# Antibody Fv variants modelled against SarZ

The target was the HTH-type transcriptional regulator SarZ from Aerococcaceae.

Target sequence: MNKIKEVESLKAYIGLKRTTNRIEADTRKLIAKYKLNMNEFAILEFLLHKGPATMQVLKEGILAANTSITYIVDKLCEKNYIVREFDSKDRRIINVSLTEQGRELISELFPIHAEQLTEAFEHISLEEMGQLRHLLKKINGISSNF

Starting Fv, with heavy (HC) and light (LC) chains each numbered sequentially: VH: QVQLQESGPGLVKPSETLSLTCTVSGFSVKNHSWHWVRQAPGKGLEWLGVIFIGGTRLYNTPFTSRLTISVDTSKNQFSLKLSSVTAADTAVYYCARGRLGLPEHWGQGTLVTVSS VL: EIVLTQSPDFQSVTPKEKVTITCRASQSVRSMLHWYQQKPDQSPKLLIKHASTLESGIPSRFSGSGSGTDFTLTINSLEAEDAATYYCQQSWSDSPTFGQGTKLEIK

The predicted pose of the binder on its target:
Amino acid sequence: MNKIKEVESLKAYIGLKRTTNRIEADTRKLIAKYKLNMNEFAILEFLLHKGPATMQVLKEGILAANTSITYIVDKLCEKNYIVREFDSKDRRIINVSLTEQGRELISELFPIHAEQLTEAFEHISLEEMGQLRHLLKKINGISSNF
Amino acid sequence: QVQLQESGPGLVKPSETLSLTCTVSGFSVKNHSWHWVRQAPGKGLEWLGVIFIGGTRLYNTPFTSRLTISVDTSKNQFSLKLSSVTAADTAVYYCARGRLGLPEHWGQGTLVTVSS
Amino acid sequence: EIVLTQSPDFQSVTPKEKVTITCRASQSVRSMLHWYQQKPDQSPKLLIKHASTLESGIPSRFSGSGSGTDFTLTINSLEAEDAATYYCQQSWSDSPTFGQGTKLEIK
């Protein structure tokens, strides 16, 4: 009976959850000043890094569980941070891209978010960061690229 | 290149409202966040407030009842109104463009004297 | 309100010396601490943002370090043009604040 592995697995899970919750609390505080929630921020960040995307690509590319991508996109359109356009050849395809205002907003937020992430890991060396990323990939399978 | 220019009356009477305008060139005022900061003669810097992209306003606590920051997109300007001024409000007033509480690019400043 | 206390208030320095200015926050500001230089009759000029990031166009003799509550601005090999008042500023709270300033003069 591998009780040691069981206990250590529970400790590791608790550690991952606490770390994630702490990092997200910082992000929530940052984005609240712009009246954004985590789901809206995730879409804006995705579009900043990946460029324009279909609704399906957005759904697959963000970590927003349990919320309709359509609802999030609607909210961001109402705020004039993104635009939604039907494809000219296939009206079932919806393309989403940043507006100028949305691009300036996420471009303003992202450097600060990145600095907050760097600070969150300030006591971890670059070597230890590499070890951590390796272990996380291993937990999620060898082909995981997160 | 962003240029910021403060304008308004250099002299304001006590109990009246101090009103300043910052004219922005090179960028659309609606697409950035805008700050007001002041400096009393011979003293340090005092942050007054910011208006973020999307219109959320944050004001420094002592000023919340007296301060209004506004944006006029048609003129590409943003403004400051500080009501019920006293001699303690005499300062150089700076407008600035900046991200999230960080004034990065500053105007030249304009001296406002509160005196009868 | 987060109070920033700079040390020293004033320093007279010889060119080519290393100068260190400290900023202590009354509570953690994470890395959201910035440094400005202000010469007489001029607007403040951003030198360093987020504790240690040198702003574009600023000479490499300027550097910043620290996190949490204790921060340092360093000028390696001071030049005459560096005579100015230096301010730290925090942007962590909803009411950003400045330190009281440190005036550097050349001997």

All structures and binding effects described here were computed predictions, not laboratory measurements.

## 1. HC Phe52→Trp/Thr56→Ser

The CDR-H2 mutant HC Phe52→Trp/Thr56→Ser was predicted to bind far more weakly than the starting design. HC Phe52 had rested against target Lys33 and Tyr34, and HC Thr56 had hydrogen-bonded to that lysine's backbone. The mutant could not be placed reliably. Tryptophan may have been too bulky, although its effect was not separated from serine's.

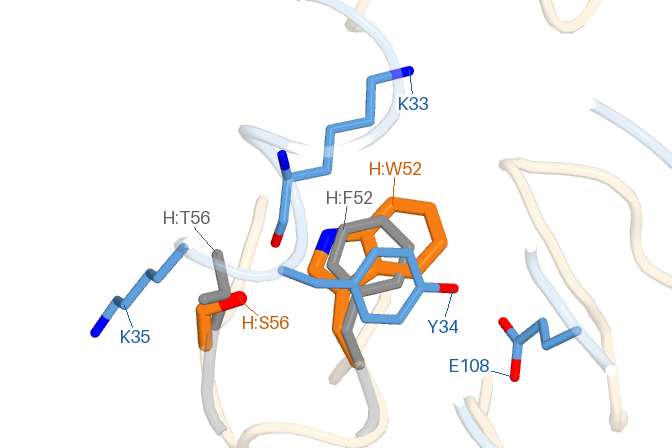
HC Phe52→Trp/Thr56→Ser overlaid on the earlier pose near target Lys33 and Tyr34, with old side chains gray, new ones orange and target residues blue. Throughout, dashed lines are the polar contacts of just the one model drawn; the text follows the consensus of the predictions, so the two can differ.

## 2. LC Met32→Arg

With LC Met32→Arg in CDR-L1, the Fv was predicted to bind more tightly and became the running best. Methionine had contacted target Ile112. Arginine kept that contact and added a salt bridge to target Glu115, so its long aliphatic stem and charged tip probably suited a helix face that was both hydrophobic and acidic.

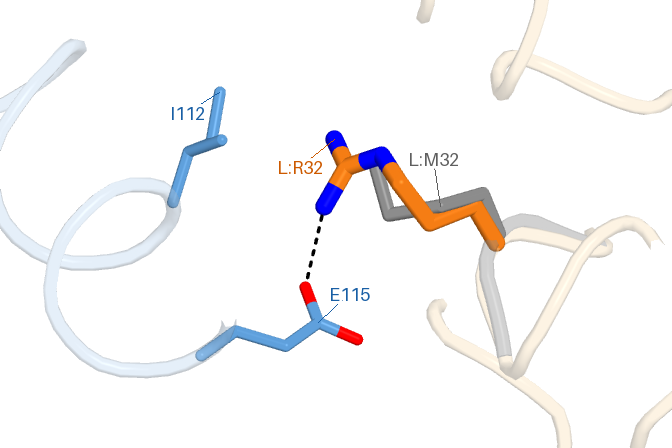
LC Met32→Arg beside target Ile112 and Glu115, with the old binder overlaid on the new pose.

## 3. HC Asn31→Tyr/Thr56→Asp

HC Asn31→Tyr/Thr56→Asp gave a mutant predicted to bind far more weakly than the running best. In CDR-H1, HC Asn31 had hydrogen-bonded to target Glu100 and touched Gln101, while HC Thr56 had bonded to the target Lys33 backbone. No dependable pose emerged, and either change could have disrupted a short polar contact.

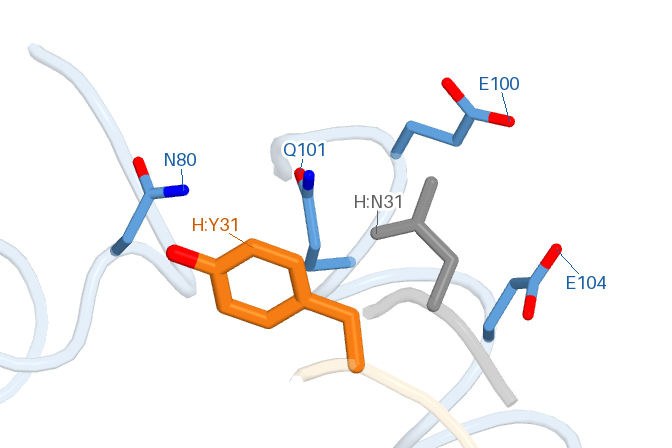
HC Asn31→Tyr with target Glu100, Gln101 and Glu104.

## 4. HC Asn31→His/Gly54→Asp

The mutant HC Asn31→His/Gly54→Asp was expected to bind much more weakly. Its placement was uncertain, but histidine may not have reproduced the hydrogen bond from HC Asn31 to target Glu100. In CDR-H2, HC Gly54 had only grazed target Lys35 and Tyr81, and adding a side chain might have crowded them or strained the loop.

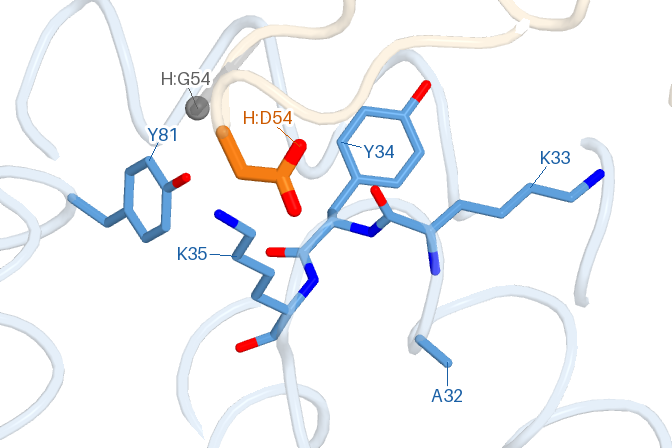
HC Gly54→Asp overlaid on the earlier pose near target Lys35 and Tyr81.

## 5. HC Ile53→Arg/LC Arg30→Ser

Combining HC Ile53→Arg with LC Arg30→Ser yielded an Fv predicted to bind more weakly. HC Ile53 had nestled among target Tyr34, Gln101, Glu104 and Leu105, and LC Arg30 had formed a salt bridge with target Glu119. The new contacts were unresolved. Placing a charge in a partly hydrophobic site and removing the bridge were both plausible costs.

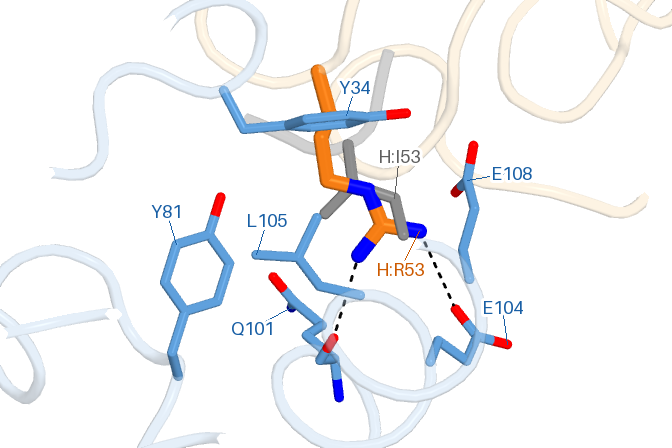
HC Ile53→Arg among target Tyr34, Gln101, Glu104 and Leu105.

## 6. HC Asn31→Lys

Carrying HC Asn31→Lys as its only new change, the Fv was predicted to bind far more weakly. Lysine might have seemed a natural partner for target Glu100, to which asparagine had hydrogen-bonded, yet no credible complex was obtained. Size and hydrogen-bond geometry apparently mattered more here than complementary charge.

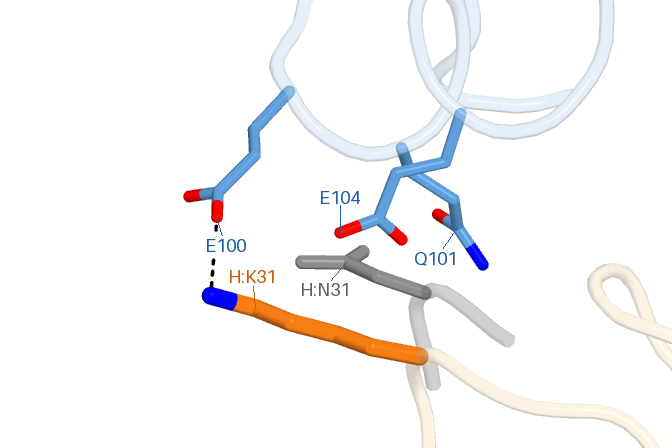
HC Asn31→Lys with target Glu100, Gln101 and Glu104.

## 7. HC Thr56→Gln

The HC Thr56→Gln mutant was predicted to bind more weakly. Glutamine still lay against target Lys33 and also reached Lys35, but lacked threonine's hydrogen bond to the Lys33 backbone. The wider contact seemingly did not make up for a well-positioned hydroxyl.

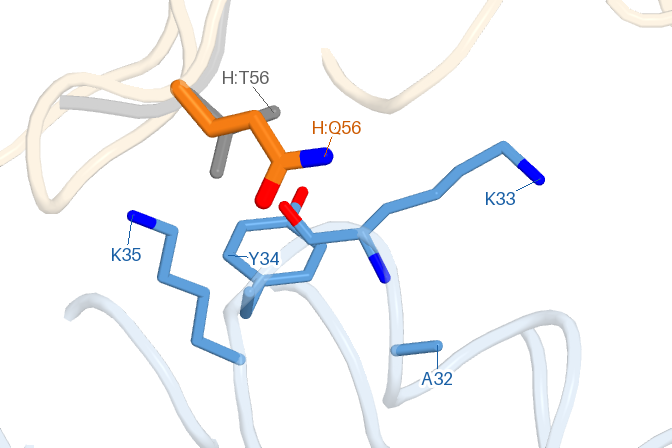
HC Thr56→Gln beside target Lys33 and Lys35.

## 8. HC Ser33→Ile

After HC Ser33→Ile in CDR-H1, the Fv was computed to bind far more weakly. Serine had hydrogen-bonded to target Glu108, which an isoleucine side chain cannot do. The mutant had no trustworthy pose, but a branched hydrocarbon would probably have crowded the carboxylate while depriving it of a partner.

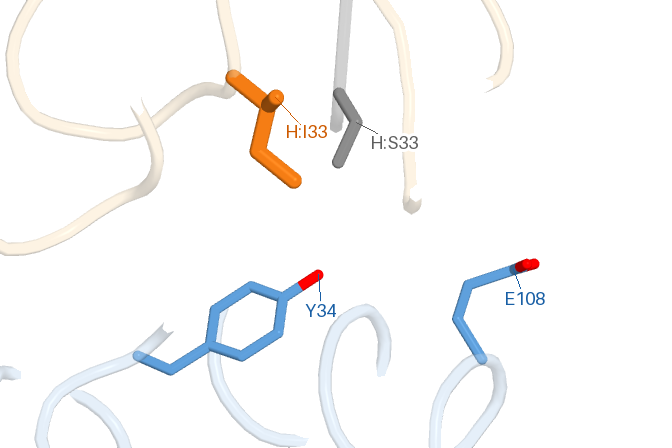
HC Ser33→Ile with target Tyr34 and Glu108.

## 9. LC Ser31→Arg/Asp94→Gly

LC Ser31→Arg/Asp94→Gly produced a mutant predicted to bind much more weakly. In the running best, LC Ser31 had no persistent target contact, whereas LC Asp94 in CDR-L3 formed a salt bridge with target Lys33. Losing that bridge was the simplest explanation, though with paired changes and an uncertain pose, interference from the arginine remained possible.

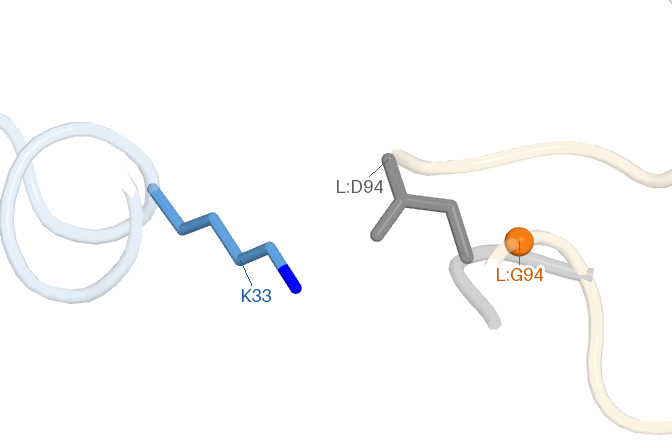
LC Asp94→Gly overlaid on the earlier pose beside target Lys33.

## 10. HC Ser33→Lys

With HC Ser33→Lys, the Fv was predicted to bind far more weakly. Lysine could in principle have replaced serine's hydrogen bond to target Glu108 with a salt bridge, but the complex was poorly defined. Together with the isoleucine result, this suggested that the site had room only for a small residue.

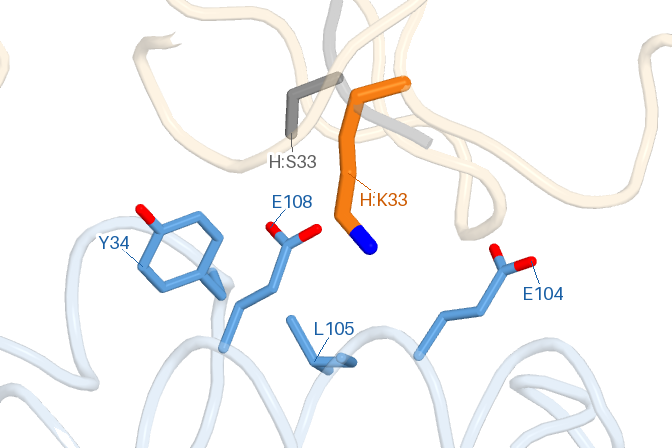
HC Ser33→Lys near target Tyr34, Glu104 and Glu108.

## 11. LC Arg32→Tyr

The LC Arg32→Tyr mutant was expected to bind far more weakly. Arginine had both touched target Ile112 and paired with Glu115. Tyrosine could not supply the charge, and its rigid ring may have fitted less well than flexible arginine or methionine, although no reliable pose was available to show this.

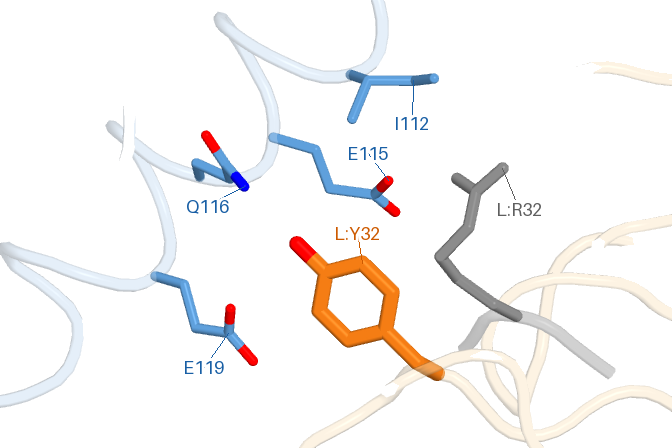
LC Arg32→Tyr with target Ile112, Glu115 and Glu119.

## 12. HC Arg99→Thr/LC Trp92→Lys

The mutant HC Arg99→Thr/LC Trp92→Lys was predicted to bind more tightly, and both changes entered the running best. In CDR-H3, threonine leaned on target Glu108 as arginine had. In CDR-L3, neither tryptophan nor lysine made a lasting target contact. Elsewhere, HC Gly54 gained a backbone hydrogen bond to target Lys35, and LC Arg30 gained a salt bridge to target Glu122. The benefit may therefore have come from a shift in how the Fv sat, and could not be assigned to either change.

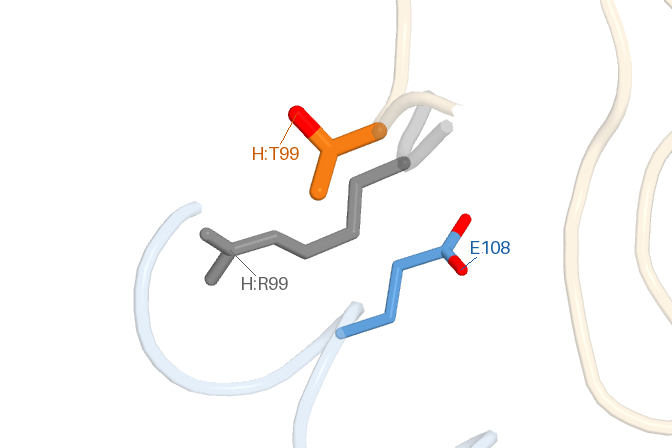
HC Arg99→Thr beside target Glu108.

## 13. HC Phe52→Asp/Gly54→Asn

HC Phe52→Asp/Gly54→Asn gave an Fv predicted to bind far more weakly than the new running best. Aspartate removed the nonpolar surface that had covered target Lys33 and Tyr34, while asparagine may have disturbed the backbone hydrogen bond from HC Gly54 to target Lys35. The mutant's position on the target was unclear, leaving both explanations open.

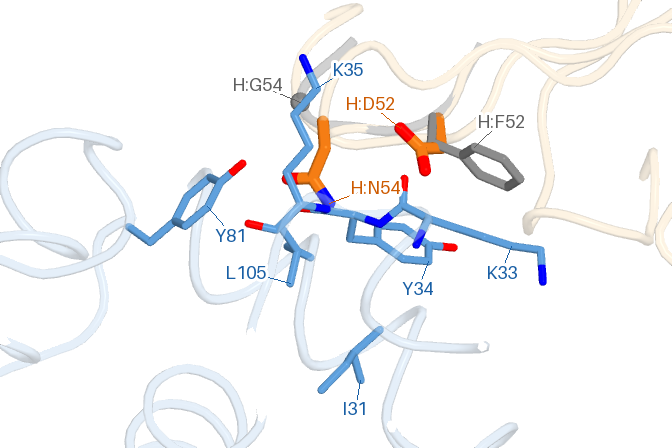
HC Phe52→Asp/Gly54→Asn overlaid on the earlier pose near target Lys33, Tyr34 and Lys35.

## 14. HC Phe52→Leu

Bearing HC Phe52→Leu, the Fv was predicted to bind more tightly and became the running best. Leucine met target Lys33 and Tyr34 just as phenylalanine had, so the contacts alone did not explain the gain. A smaller hydrophobic side chain may have fitted more comfortably, a reading consistent with the double mutants containing tryptophan or aspartate here.

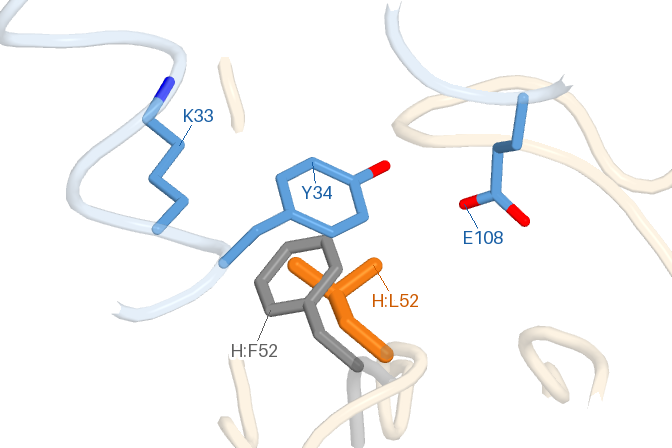
HC Phe52→Leu with target Lys33 and Tyr34.

## 15. HC Thr99→Arg

The reversion HC Thr99→Arg was predicted to bind about as tightly as the running best, which therefore kept threonine. Arginine retained the contact with target Glu108, reached Ile112 and formed a salt bridge with Glu115, but LC Arg32 lost its close packing against that glutamate. The two arginines may have competed for one acidic partner, offsetting the added contacts.

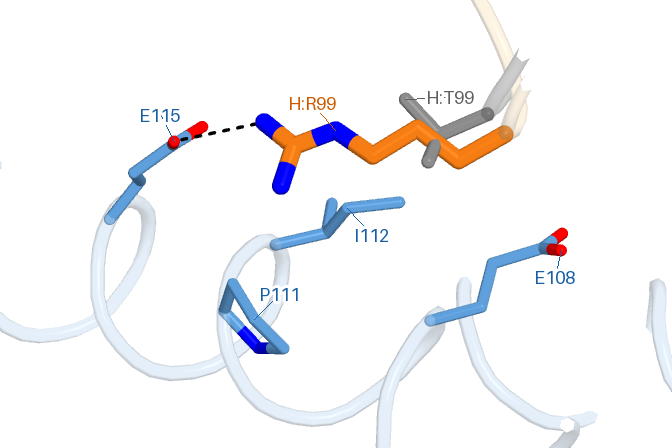
HC Thr99→Arg with target Glu108, Ile112 and Glu115.

## Final design

The best design overall was mutant 14, carrying HC Phe52→Leu/Arg99→Thr and LC Met32→Arg/Trp92→Lys. It was predicted to bind far more tightly than the starting Fv, with a confidently modelled interface.

Final sequence: VH: QVQLQESGPGLVKPSETLSLTCTVSGFSVKNHSWHWVRQAPGKGLEWLGVILIGGTRLYNTPFTSRLTISVDTSKNQFSLKLSSVTAADTAVYYCARGTLGLPEHWGQGTLVTVSS VL: EIVLTQSPDFQSVTPKEKVTITCRASQSVRSRLHWYQQKPDQSPKLLIKHASTLESGIPSRFSGSGSGTDFTLTINSLEAEDAATYYCQQSKSDSPTFGQGTKLEIK

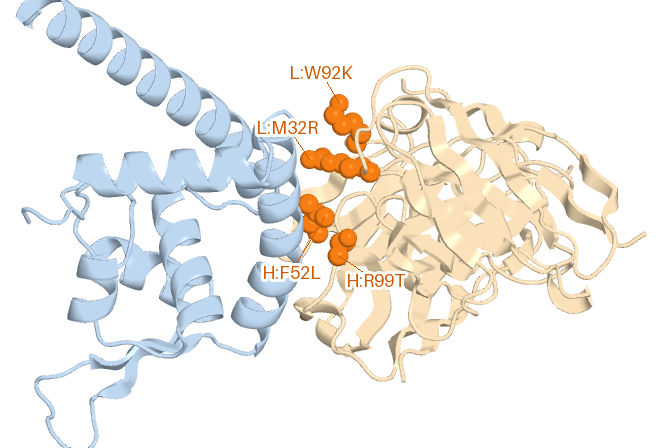
The final complex, with the target pale blue, the binder pale orange and side chains that differ from the start as orange spheres.

## What the predictions favored

Around target Lys33 to Lys35, the predictions favored a medium-sized hydrophobic residue at HC position 52 and the hydrogen-bonding hydroxyl of HC Thr56. The backbone of HC Gly54, the negative charge of LC Asp94 and the nonpolar HC Ile53 against target Leu105 also appeared worth keeping, though these were changed only in double mutants.

Along target Glu100 to Glu108, small, neutral polar residues were preferred, namely HC Asn31 and Ser33, while HC position 99 accepted threonine or arginine. Positive charge was better placed farther along, where LC Arg30 and Arg32 between them engaged target Glu115, Glu119 and Glu122.

The predictions argued against lysine at HC position 31, large residues at HC position 33, glutamine at HC position 56 and tyrosine at LC position 32. A nearby target glutamate was not reason enough to add a positive charge, which seemed to help only where it had room and an available partner.